# Talking Through a Minibinder for a Bacterial Alpha/Beta Hydrolase

Our target is an alpha/beta hydrolase from bacteria.

Target sequence: MLVVPGFGAGDGSTSLLRGYLALLGYRVRGWGLGCNRGNVGALIPRVTELVAALAAEEGQSLRLVGWSLGGYLVREAARERPADVASVVTLGAPVVGGPKYTAVAESYRRRGYDLDAIEATVAARERVPITVPITAIYTRNDGVVAWQACIDRTSPQVEHVEVRSTHIGLGVDPEVFRIVAERLDPGSFDLPL

Starting binder sequence: DEEIRKEIRRELKIFLELLPGMPPPEAEDAIRIVERFYRNGNNKNLLIFLKMMRRYVEFIYMQ

The predicted pose of the binder on its target:
């Protein structure tokens, strides 16, 4: 399994989830690329290459988990290399509008990003469908990403799962961890949290 | 152990200073999570959460 951190975070932010999955017996990896700086144009090729390399190393397709912007990145890797991806689980991932419908929208504008152009680019990429199974975990209590931006209306195999956590809580909530494990391998988890 | 408890005390002080800058639902849930780990004696997970919170809040809300 590959776990990708959100905007402004590194693998330290996913250590509780990765520890839980490892306790269940999964071979789980962080992305190993340091801090996610949100430069998605540069990050998509890097994450896609990492997915291909890890799938080759394991001799099988990967299960991907992404928190926030990391969820967007693993979705794009699955779009680019569906043969290397068995399934995707996202945690509060903005799949519509890029940063436009998030708490970091103004930070992006100050850095000179055109959020309407980014939104159009994100929408245009949906012309190539993500054909692997997706579980989109979201919360209406999300204080970072507008929960409506987490709703995937274009993928043919998507399940939306509403939880009562918060954006930050998604990375530490035991109920969320159980859902992740169940969706990644529905026949193999019985351990209580 | 004593070193983990010292680190938790430092991170808790920072956590409390960051709360006013967070949206209320995120702040309220973060407090509940800290209380749960603390009450359960789960010091390693508490420290991991506090460090995650500090980095995330500084990056998202204080730029």
């Amino acid at each position: 399994m590959l776990v990708v951190p959100g905007f402004g975070a590194g693998d330290g932010s996913t250590s509780l989830l990765r520890g839980y999955l490892a306790l269940l017996g999964y071979r789980v990896r962080g992305w190993g690329l340091g801090c996610n700086r949100g430069n998605v144009g540069a990050l998509i090729p890097r994450v896609t290459e990492l997915v291909a390399a890890l799938a080759a190393e394991e001799g099988q397709s990967l299960r991907l988990v992404g928190w926030s912007l990391g969820g967007y990145l693993v979705r794009e890797a699955a779009r680019e290399r569906p043969a290397d991806v068995a399934s995707v689980v996202t945690l509060g991932a903005p799949v519509v509008g890029g940063p436009k419908y998030t708490a970091v929208a103004e930070s992006y504008r100050r850095r000179g990003y055109d959020l309407d152009a980014i939104e159009a680019t994100v929408a245009a990429r949906e012309r190539v469908p993500i054909t692997v199974p997706i579980t989109a975990i979201y919360t209406r209590n999300d204080g970072v990403v507008a929960w409506q931006a987490c709703i995937d209306r274009t993928s043919p195999q998507v399940e939306h799962v509403e939880v009562r956590s918060t954006h930050i809580g998604l990375g530490v909530d035991p109920e969320v961890f159980r859902i992740v494990a169940e969706r990644l391998d529905p026949g193999s988890f019985d351990l209580p949290l | 152990d004593e070193e983990i408890r010292k680190e938790i005390r430092r991170e808790l002080k920072i956590f409390l200073e960051l709360l006013p800058g967070m949206p209320p639902p995120e702040a309220e849930d973060a407090i509940r999570i800290v209380e749960r780990f603390y009450r359960n004696g789960n010091n390693k997970n508490l420290l991991i959460f506090l460090k995650m919170m500090r980095r995330y809040v500084e990056f998202i809300y204080m730029q």

Every structure here is a computed model, and every binding outcome is a prediction drawn from such models, not a measurement.

## Helix three and the start of helix two

The first variant carries P25Y, at the start of the binder's helix two, and Y61M, near the end of helix three. Probably, P25Y and Y61M leave the binder binding the target about as tightly as before. One position gains an aromatic ring and the other loses one. The model settles on no trustworthy placement for the starting binder or for this variant, so we have no contacts to explain the result. Neither mutation is carried forward.

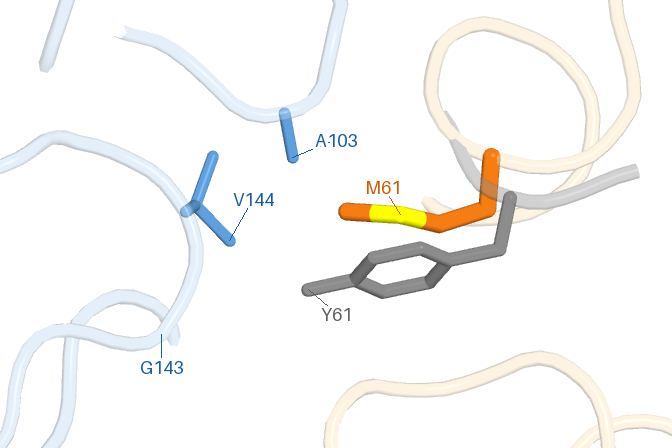
Close-up of Y61M in the binder, old side chain gray and new one orange, with the target's Ala103, Gly143 and Val144 in blue. The close-ups each come from a single predicted structure, whose polar contacts are dashed; the text goes by what most predictions agree on, which may be fewer bonds.

The second variant has N45F and Y56L, both on helix three. Bottom line on N45F and Y56L: predicted binding is about unaffected. Phe45 swaps a polar amide for a greasy ring, while Leu56 gives up a ring and its hydroxyl. Again the placement is too uncertain to say what either side chain meets. The best design so far is still the starting one.

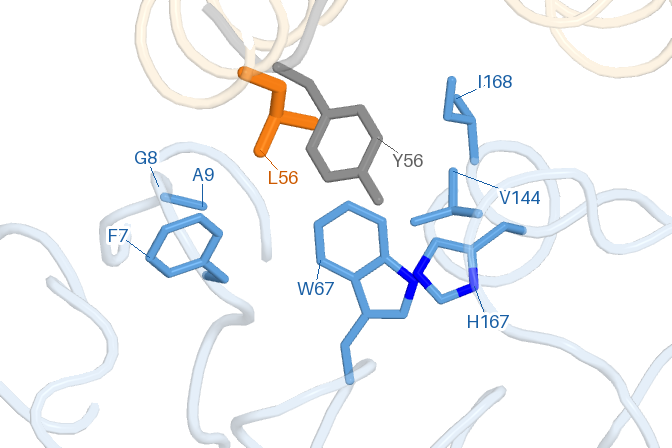
Close-up of Y56L in the binder, with target residues including Trp67, Val144 and Ile168.

Next come three mutations that each keep the general character of the side chain: E26D on helix two, and I48L and F59I on helix three. According to the prediction, this variant binds the target worse than the best design so far. Asp26 keeps the negative charge on a shorter side chain, Leu48 only rearranges the branching, and Ile59 stays greasy but loses the ring. With no reliable pose before or after, the contacts cannot tell us which change matters. All three are dropped.

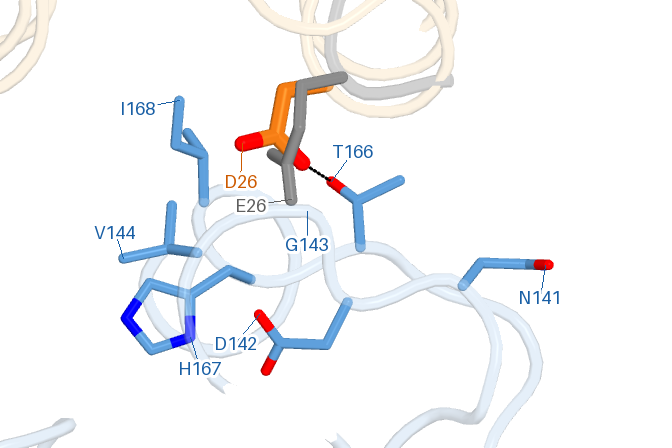
Close-up of E26D in the binder, with target residues including Asp142, Gly143, Thr166 and His167.

Now M52F, midway along helix three, together with Y61F, near its end. M52F and Y61F in the binder: likely a far better binder than the best design so far. A pose now appears that we can read. Phe52 rests against the target's Ser13 and Trp67, and Phe61 sits against the target's Val144. A plausible reason is that both rings find greasy or aromatic neighbors there. The two mutations arrive together, so neither can claim the gain alone. Both are carried forward.

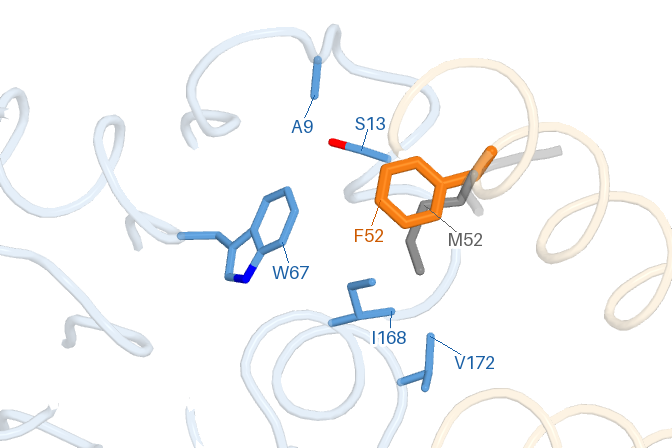
Close-up of M52F in the binder, with target residues including Ser13, Trp67 and Ile168.

## Helix two along the target's 166–174 stretch

With a pose in hand, we turn to D29E on helix two and M53I on helix three. Note: D29E and M53I are expected to weaken the complex with the target. In the best design so far, the binder's Asp29 hydrogen-bonds to the target's Thr166. Glu29 still lies against Thr166, but the hydrogen bond is gone and the longer acid now sits near the target's Asp173. Two negative charges close together may well cost something. Ile53 keeps Met53's contact with the target's Ile168, so that contact gives no clue to the loss. Asp29 and Met53 stay.

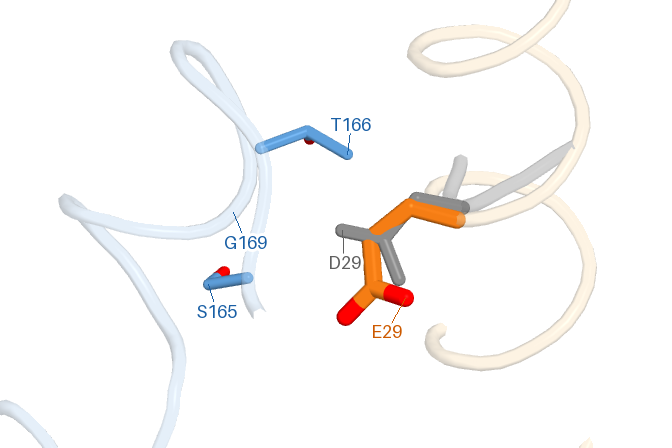
Close-up of D29E in the binder, with the target's Ser165, Thr166 and Gly169.

The next variant holds I33V and R36M, both on helix two, and N45V, on helix three. Consequence of I33V, R36M and N45V: much weaker predicted binding. Beforehand, Ile33 nestles against the target's Val172, Arg36 just grazes Val172 and Pro174, and Asn45 lies against the target's Leu16. In the variant the model loses its grip on the pose, so none of these contacts can be followed. Val33 is a little smaller than isoleucine and may fill the space beside Val172 less well, but three mutations share the blame. None is kept.

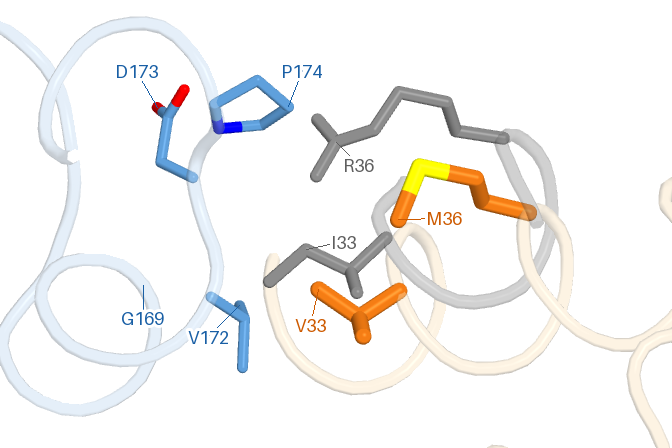
Close-up of I33V and R36M in the binder, with the target's Gly169, Val172, Asp173 and Pro174.

Two of those neighborhoods come back with D29L and R36N, both on helix two. Probably, D29L and R36N leave the binder binding the target far less tightly. Asp29 starts with its hydrogen bond to the target's Thr166, and Arg36 with its light brush against Val172 and Pro174. After the change there is no dependable pose. Leucine's side chain cannot hydrogen-bond, so the link to Thr166 cannot be replaced, which is a likely part of the loss. What Asn36 adds to the damage stays unknown. The best design so far keeps Asp29 and Arg36.

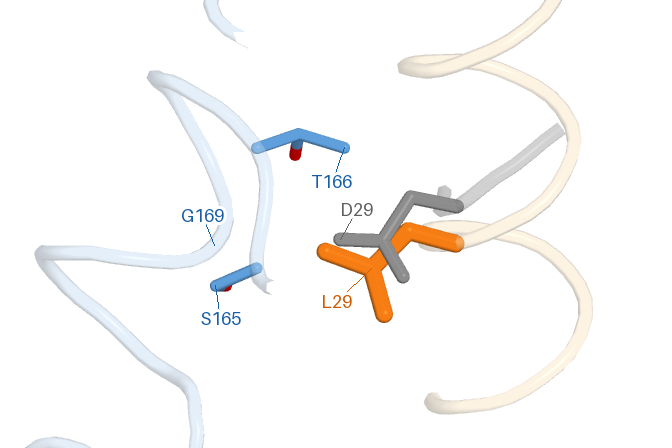
Close-up of D29L in the binder, with the target's Ser165, Thr166 and Gly169.

## Around the target's Phe7, Gly8 and Gly143

Here we have P25A, at the start of helix two, and F59W, toward the end of helix three. Bottom line on P25A and F59W: poorer predicted binding. Yet the contacts look the same. Ala25, like Pro25, only skims the target's Asn141 and Thr166, and Trp59 covers the target's Phe7 and Gly8 just as Phe59 does. The contacts therefore don't explain the drop, and we cannot say which mutation causes it. Both are set aside.

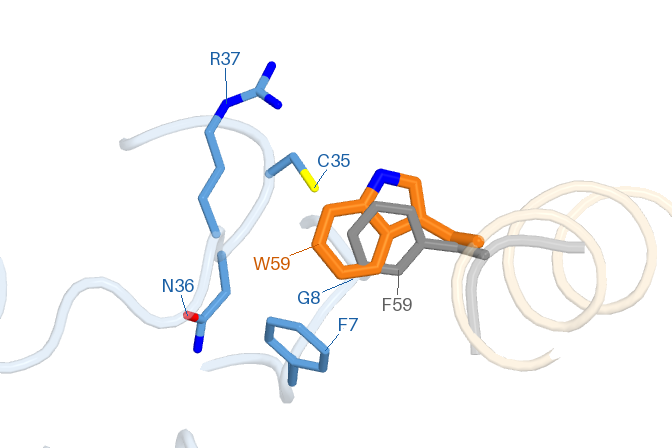
Close-up of F59W in the binder, with target residues including Phe7, Gly8 and Cys35.

Then P23R, in the loop before helix two, alongside P25F, two residues on. According to the prediction, the P23R and P25F variant binds the target far worse than the best design so far. Pro23 normally sits against the target's Gly143, while Pro25 has its slight contact with Asn141 and Thr166. The variant has no settled pose. Both new side chains are much larger than proline, so crowding near Gly143 is a fair guess, though the model cannot show it. The two prolines remain.

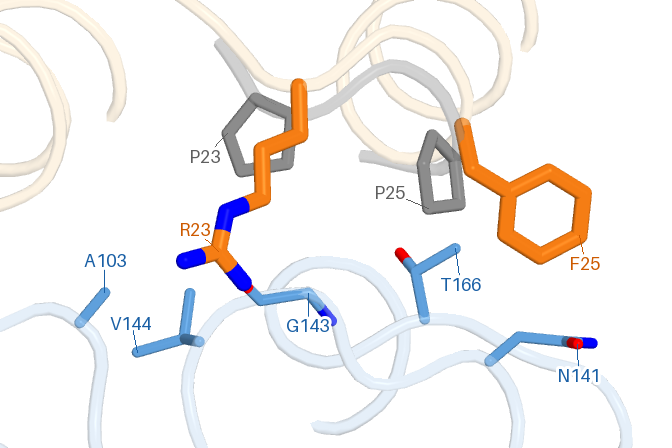
Close-up of P25F and P23R in the binder, with target residues including Asn141, Gly143 and Thr166.

Helix three is next, with Y56Q and F59I. Y56Q and F59I in the binder: likely a far poorer binder than the best design so far. This time the pose holds, so we can look. Tyr56 starts out lying against the target's Trp67 and Ile168; Gln56 only grazes Phe7, Gly8 and Ala9. Ile59 keeps Phe59's contacts with Phe7 and Gly8. Elsewhere, the binder's Ile48 loses the target's Leu16, and its Ile60 trades Phe7 for Val144. The likeliest reason is that a polar, ringless glutamine makes a poor partner for Trp67. Neither mutation goes forward.

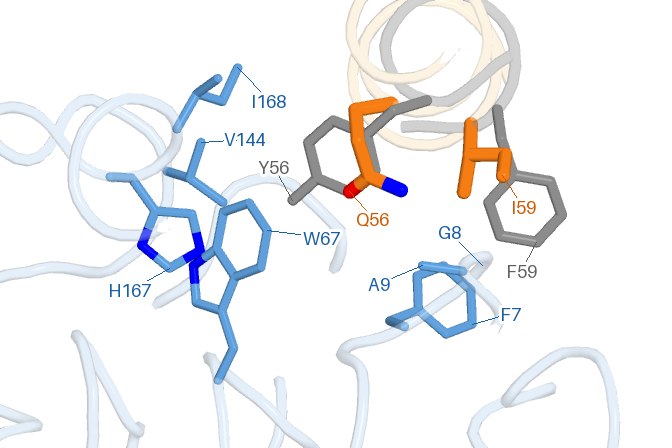
Close-up of Y56Q and F59I in the binder, with target residues including Phe7, Gly8, Trp67 and Ile168.

Three mutations follow: F37L on helix two, and I60F and F61T on helix three. Note: F37L, I60F and F61T are expected to weaken the complex with the target severely. Before the change, Phe37 covers the target's Leu16, Ile60 touches Phe7 and Val104, and Phe61 meets Val144. Afterwards no contact can be trusted. Thr61 is small and partly polar, so it probably offers Val144 much less greasy surface than phenylalanine does. The other two may matter as much. All three original residues stay.

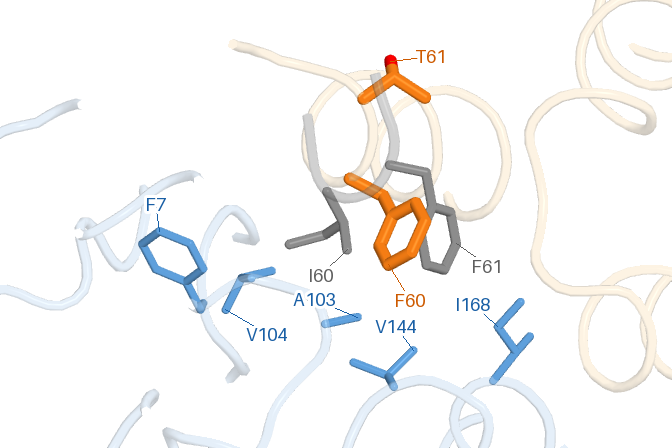
Close-up of I60F and F61T in the binder, with target residues including Phe7, Val104 and Val144.

Now M22L, in the loop before helix two, with F59V and I60A on helix three. Consequence of M22L, F59V and I60A: stronger predicted binding. Leu22 makes firmer contact with the target's Ile168, which Met22 only brushes. Val59 keeps Gly8, gives up Phe7 and picks up Cys35. Ala60 holds on to Phe7 but lets go of Val104. It may be that the smaller side chains at 59 and 60 let the helix sit more comfortably, but no variant separates the three. All are carried forward.

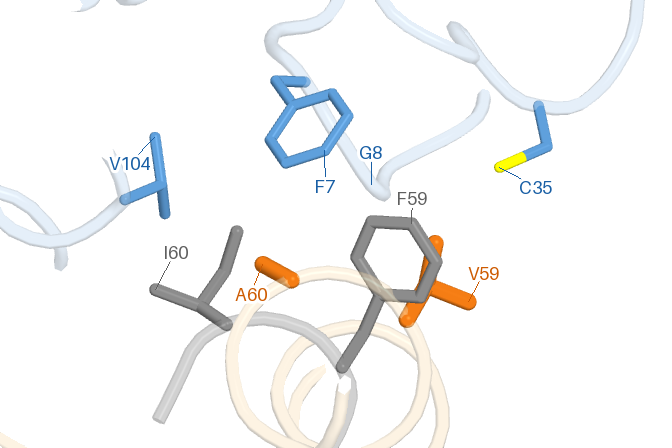
Close-up of F59V and I60A in the binder, with the target's Phe7, Gly8, Cys35 and Val104.

## Helix two and the loop that leads into it

Next are E26M, on helix two, and R55K, on helix three. Probably, E26M and R55K leave the binder binding the target far less tightly. Glu26 is busy: its side chain hydrogen-bonds to the backbone of the target's Gly143, His167 and Ile168, and it also touches Val144 and Thr166, even with the target's Asp142, a like charge, close by. Arg55 merely grazes Gly8. The variant loses its pose. Methionine cannot form those hydrogen bonds, which is the likeliest reason, though R55K comes along too. Glu26 and Arg55 stay.

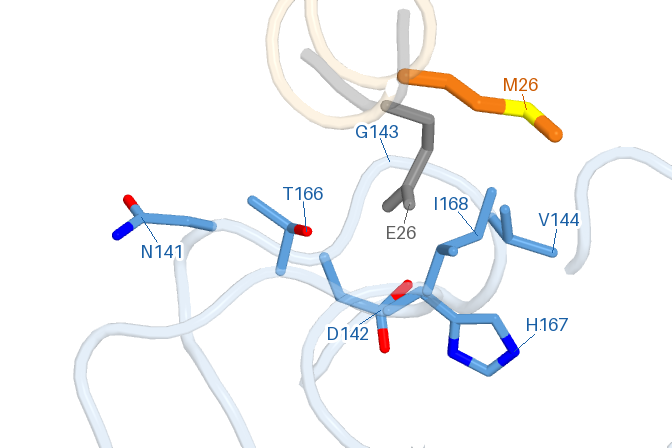
Close-up of E26M in the binder, with target residues including Gly143, Thr166, His167 and Ile168.

Another set of three: P23H in the loop, D29N on helix two and M53L on helix three. Bottom line on P23H, D29N and M53L: much poorer predicted binding. His23 still meets the target's Gly143, and Asn29 still hydrogen-bonds to Thr166. Leu53, though, has only a faint contact with Ile168. Around them, Leu22 loses Ile168, and Tyr56 leaves Trp67 and Ile168 for Val144, while Phe52 gains Ala9 and Val59 gains Phe7. The losses around Ile168 and Trp67 probably outweigh those gains, but we cannot trace them to one mutation. Nothing is kept.

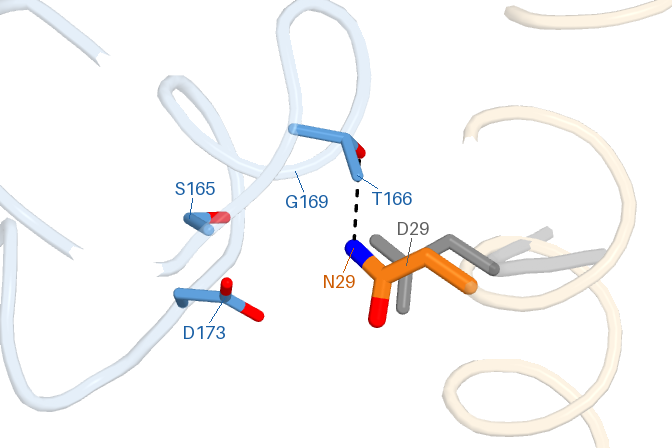
Close-up of D29N in the binder, with the target's Ser165, Thr166, Gly169 and Asp173.

We stay nearby with P23N in the loop, and I33V and F37L on helix two. According to the prediction, this variant binds the target far worse than the best design so far. It starts with Pro23 against the target's Gly143, Ile33 against Val172, and Phe37 lightly touching Leu16. It ends with no pose to rely on. Both helix-two changes trim greasy side chains beside greasy target residues, a reasonable suspect. Even so, P23N could be just as costly. The earlier residues remain.

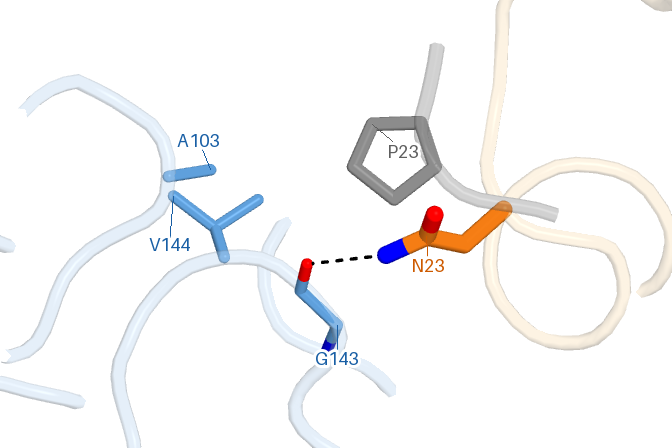
Close-up of P23N in the binder, with the target's Ala103, Gly143 and Val144.

The next variant joins P25S and F37H, on helix two, with I48F, on helix three. P25S, F37H and I48F in the binder: likely a far poorer binder than the best design so far. Pro25 has slight contacts with the target's Asn141, Gly143 and Thr166, Phe37 with Leu16, and Ile48 with Gly12 and Ser15. None can be placed reliably afterwards. Histidine is more polar than phenylalanine, so it probably suits Leu16 less well. The larger Phe48 and the polar Ser25 remain possible culprits. None is carried forward.

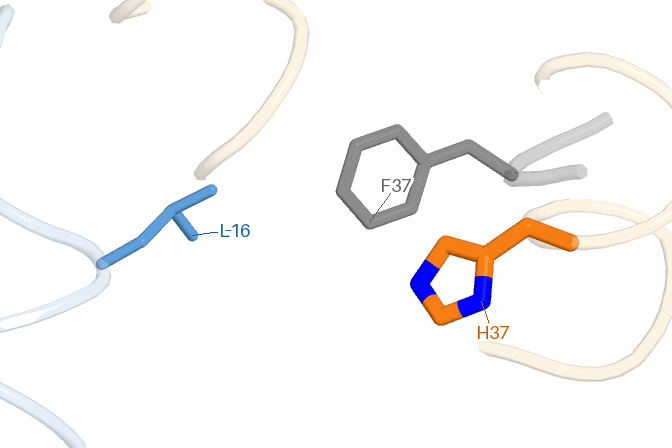
Close-up of F37H in the binder, with the variant laid onto the earlier design's pose and the target's Leu16 in blue.

Position 25 returns with P25K, at the start of helix two, beside R54N on helix three. Note: P25K and R54N are expected to strengthen the complex with the target. Lys25 touches the target only lightly, keeping Asn141 and Thr166 and exchanging Gly143 for Arg140. Position 54 has no lasting contact with the target before or after. These contacts don't account for the gain, especially as lysine and Arg140 are both positively charged. Both mutations are carried forward.

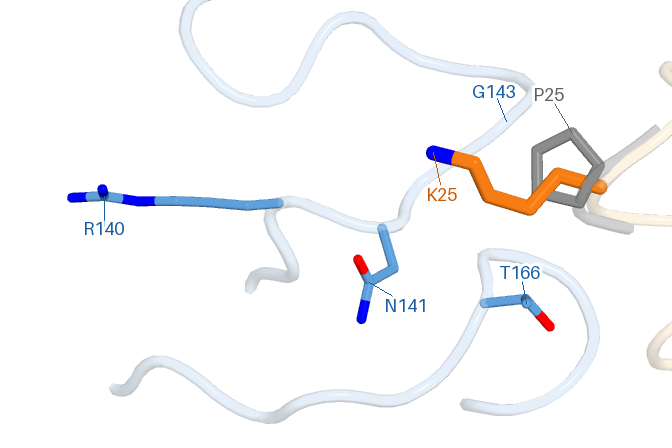
Close-up of P25K in the binder, with the target's Arg140, Asn141, Gly143 and Thr166.

That last variant is the best design overall, predicted to bind far better than the starting one. It combines M22L, P25K, M52F, R54N, F59V, I60A and Y61F.

Final binder sequence: DEEIRKEIRRELKIFLELLPGLPPKEAEDAIRIVERFYRNGNNKNLLIFLKFMNRYVEVAFMQ

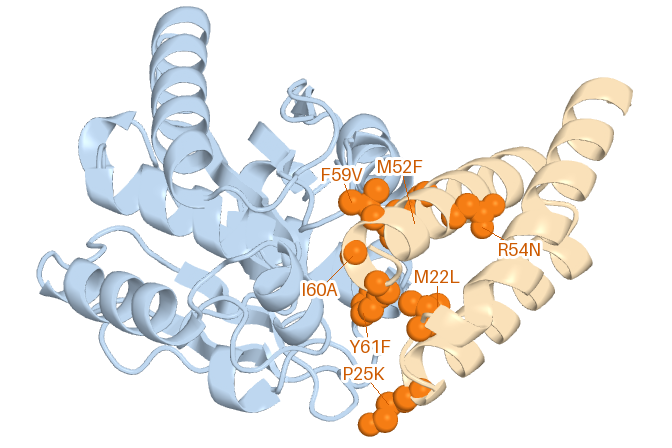
The whole final complex, target pale blue and binder pale orange, with the side chains that differ from the start shown as orange spheres.

## What this target wants from a binder

The predictions favor greasy and aromatic side chains along helix three. Phe52 lies against the target's Ala9, Ser13 and Trp67, Tyr56 against Gly8, Trp67 and Ile168, and Phe61 against Ala103, Val104 and Val144. A polar glutamine at 56 or a threonine at 61 goes with a large predicted loss, though always in company. Met53 is worth keeping by Ile168, since variants with isoleucine or leucine there fare worse.

Near the target's Phe7, Gly8 and Cys35, small side chains look favorable: Val59 and Ala60 arrive with a gain, while variants with Trp59 or Phe60 lose ground. Size isn't the whole story, because the variants with Ile59 also do worse.

Helix two wants precise polar groups beside greasy ones. Glu26 should stay, with its hydrogen bonds to Thr166 and to the backbone of Gly143, His167 and Ile168. Asp29 hydrogen-bonds to Thr166; a longer acid loses that bond, and leucine cannot make it. Asparagine does make it, so its poor showing may come from its companions. Ile33 against Val172 and Phe37 against Leu16 are best left greasy and full-sized.

In the loop before helix two, Leu22 suits Ile168, and Pro23 suits Gly143: arginine, histidine and asparagine at 23 all sit in much weaker variants. Position 25 favors lysine over the alanine, serine or phenylalanine tried there, for reasons the contacts leave open.

Above all, the predictions advise against polar swaps at the greasy contacts, and against losing the acids that hold Thr166 and its neighbors.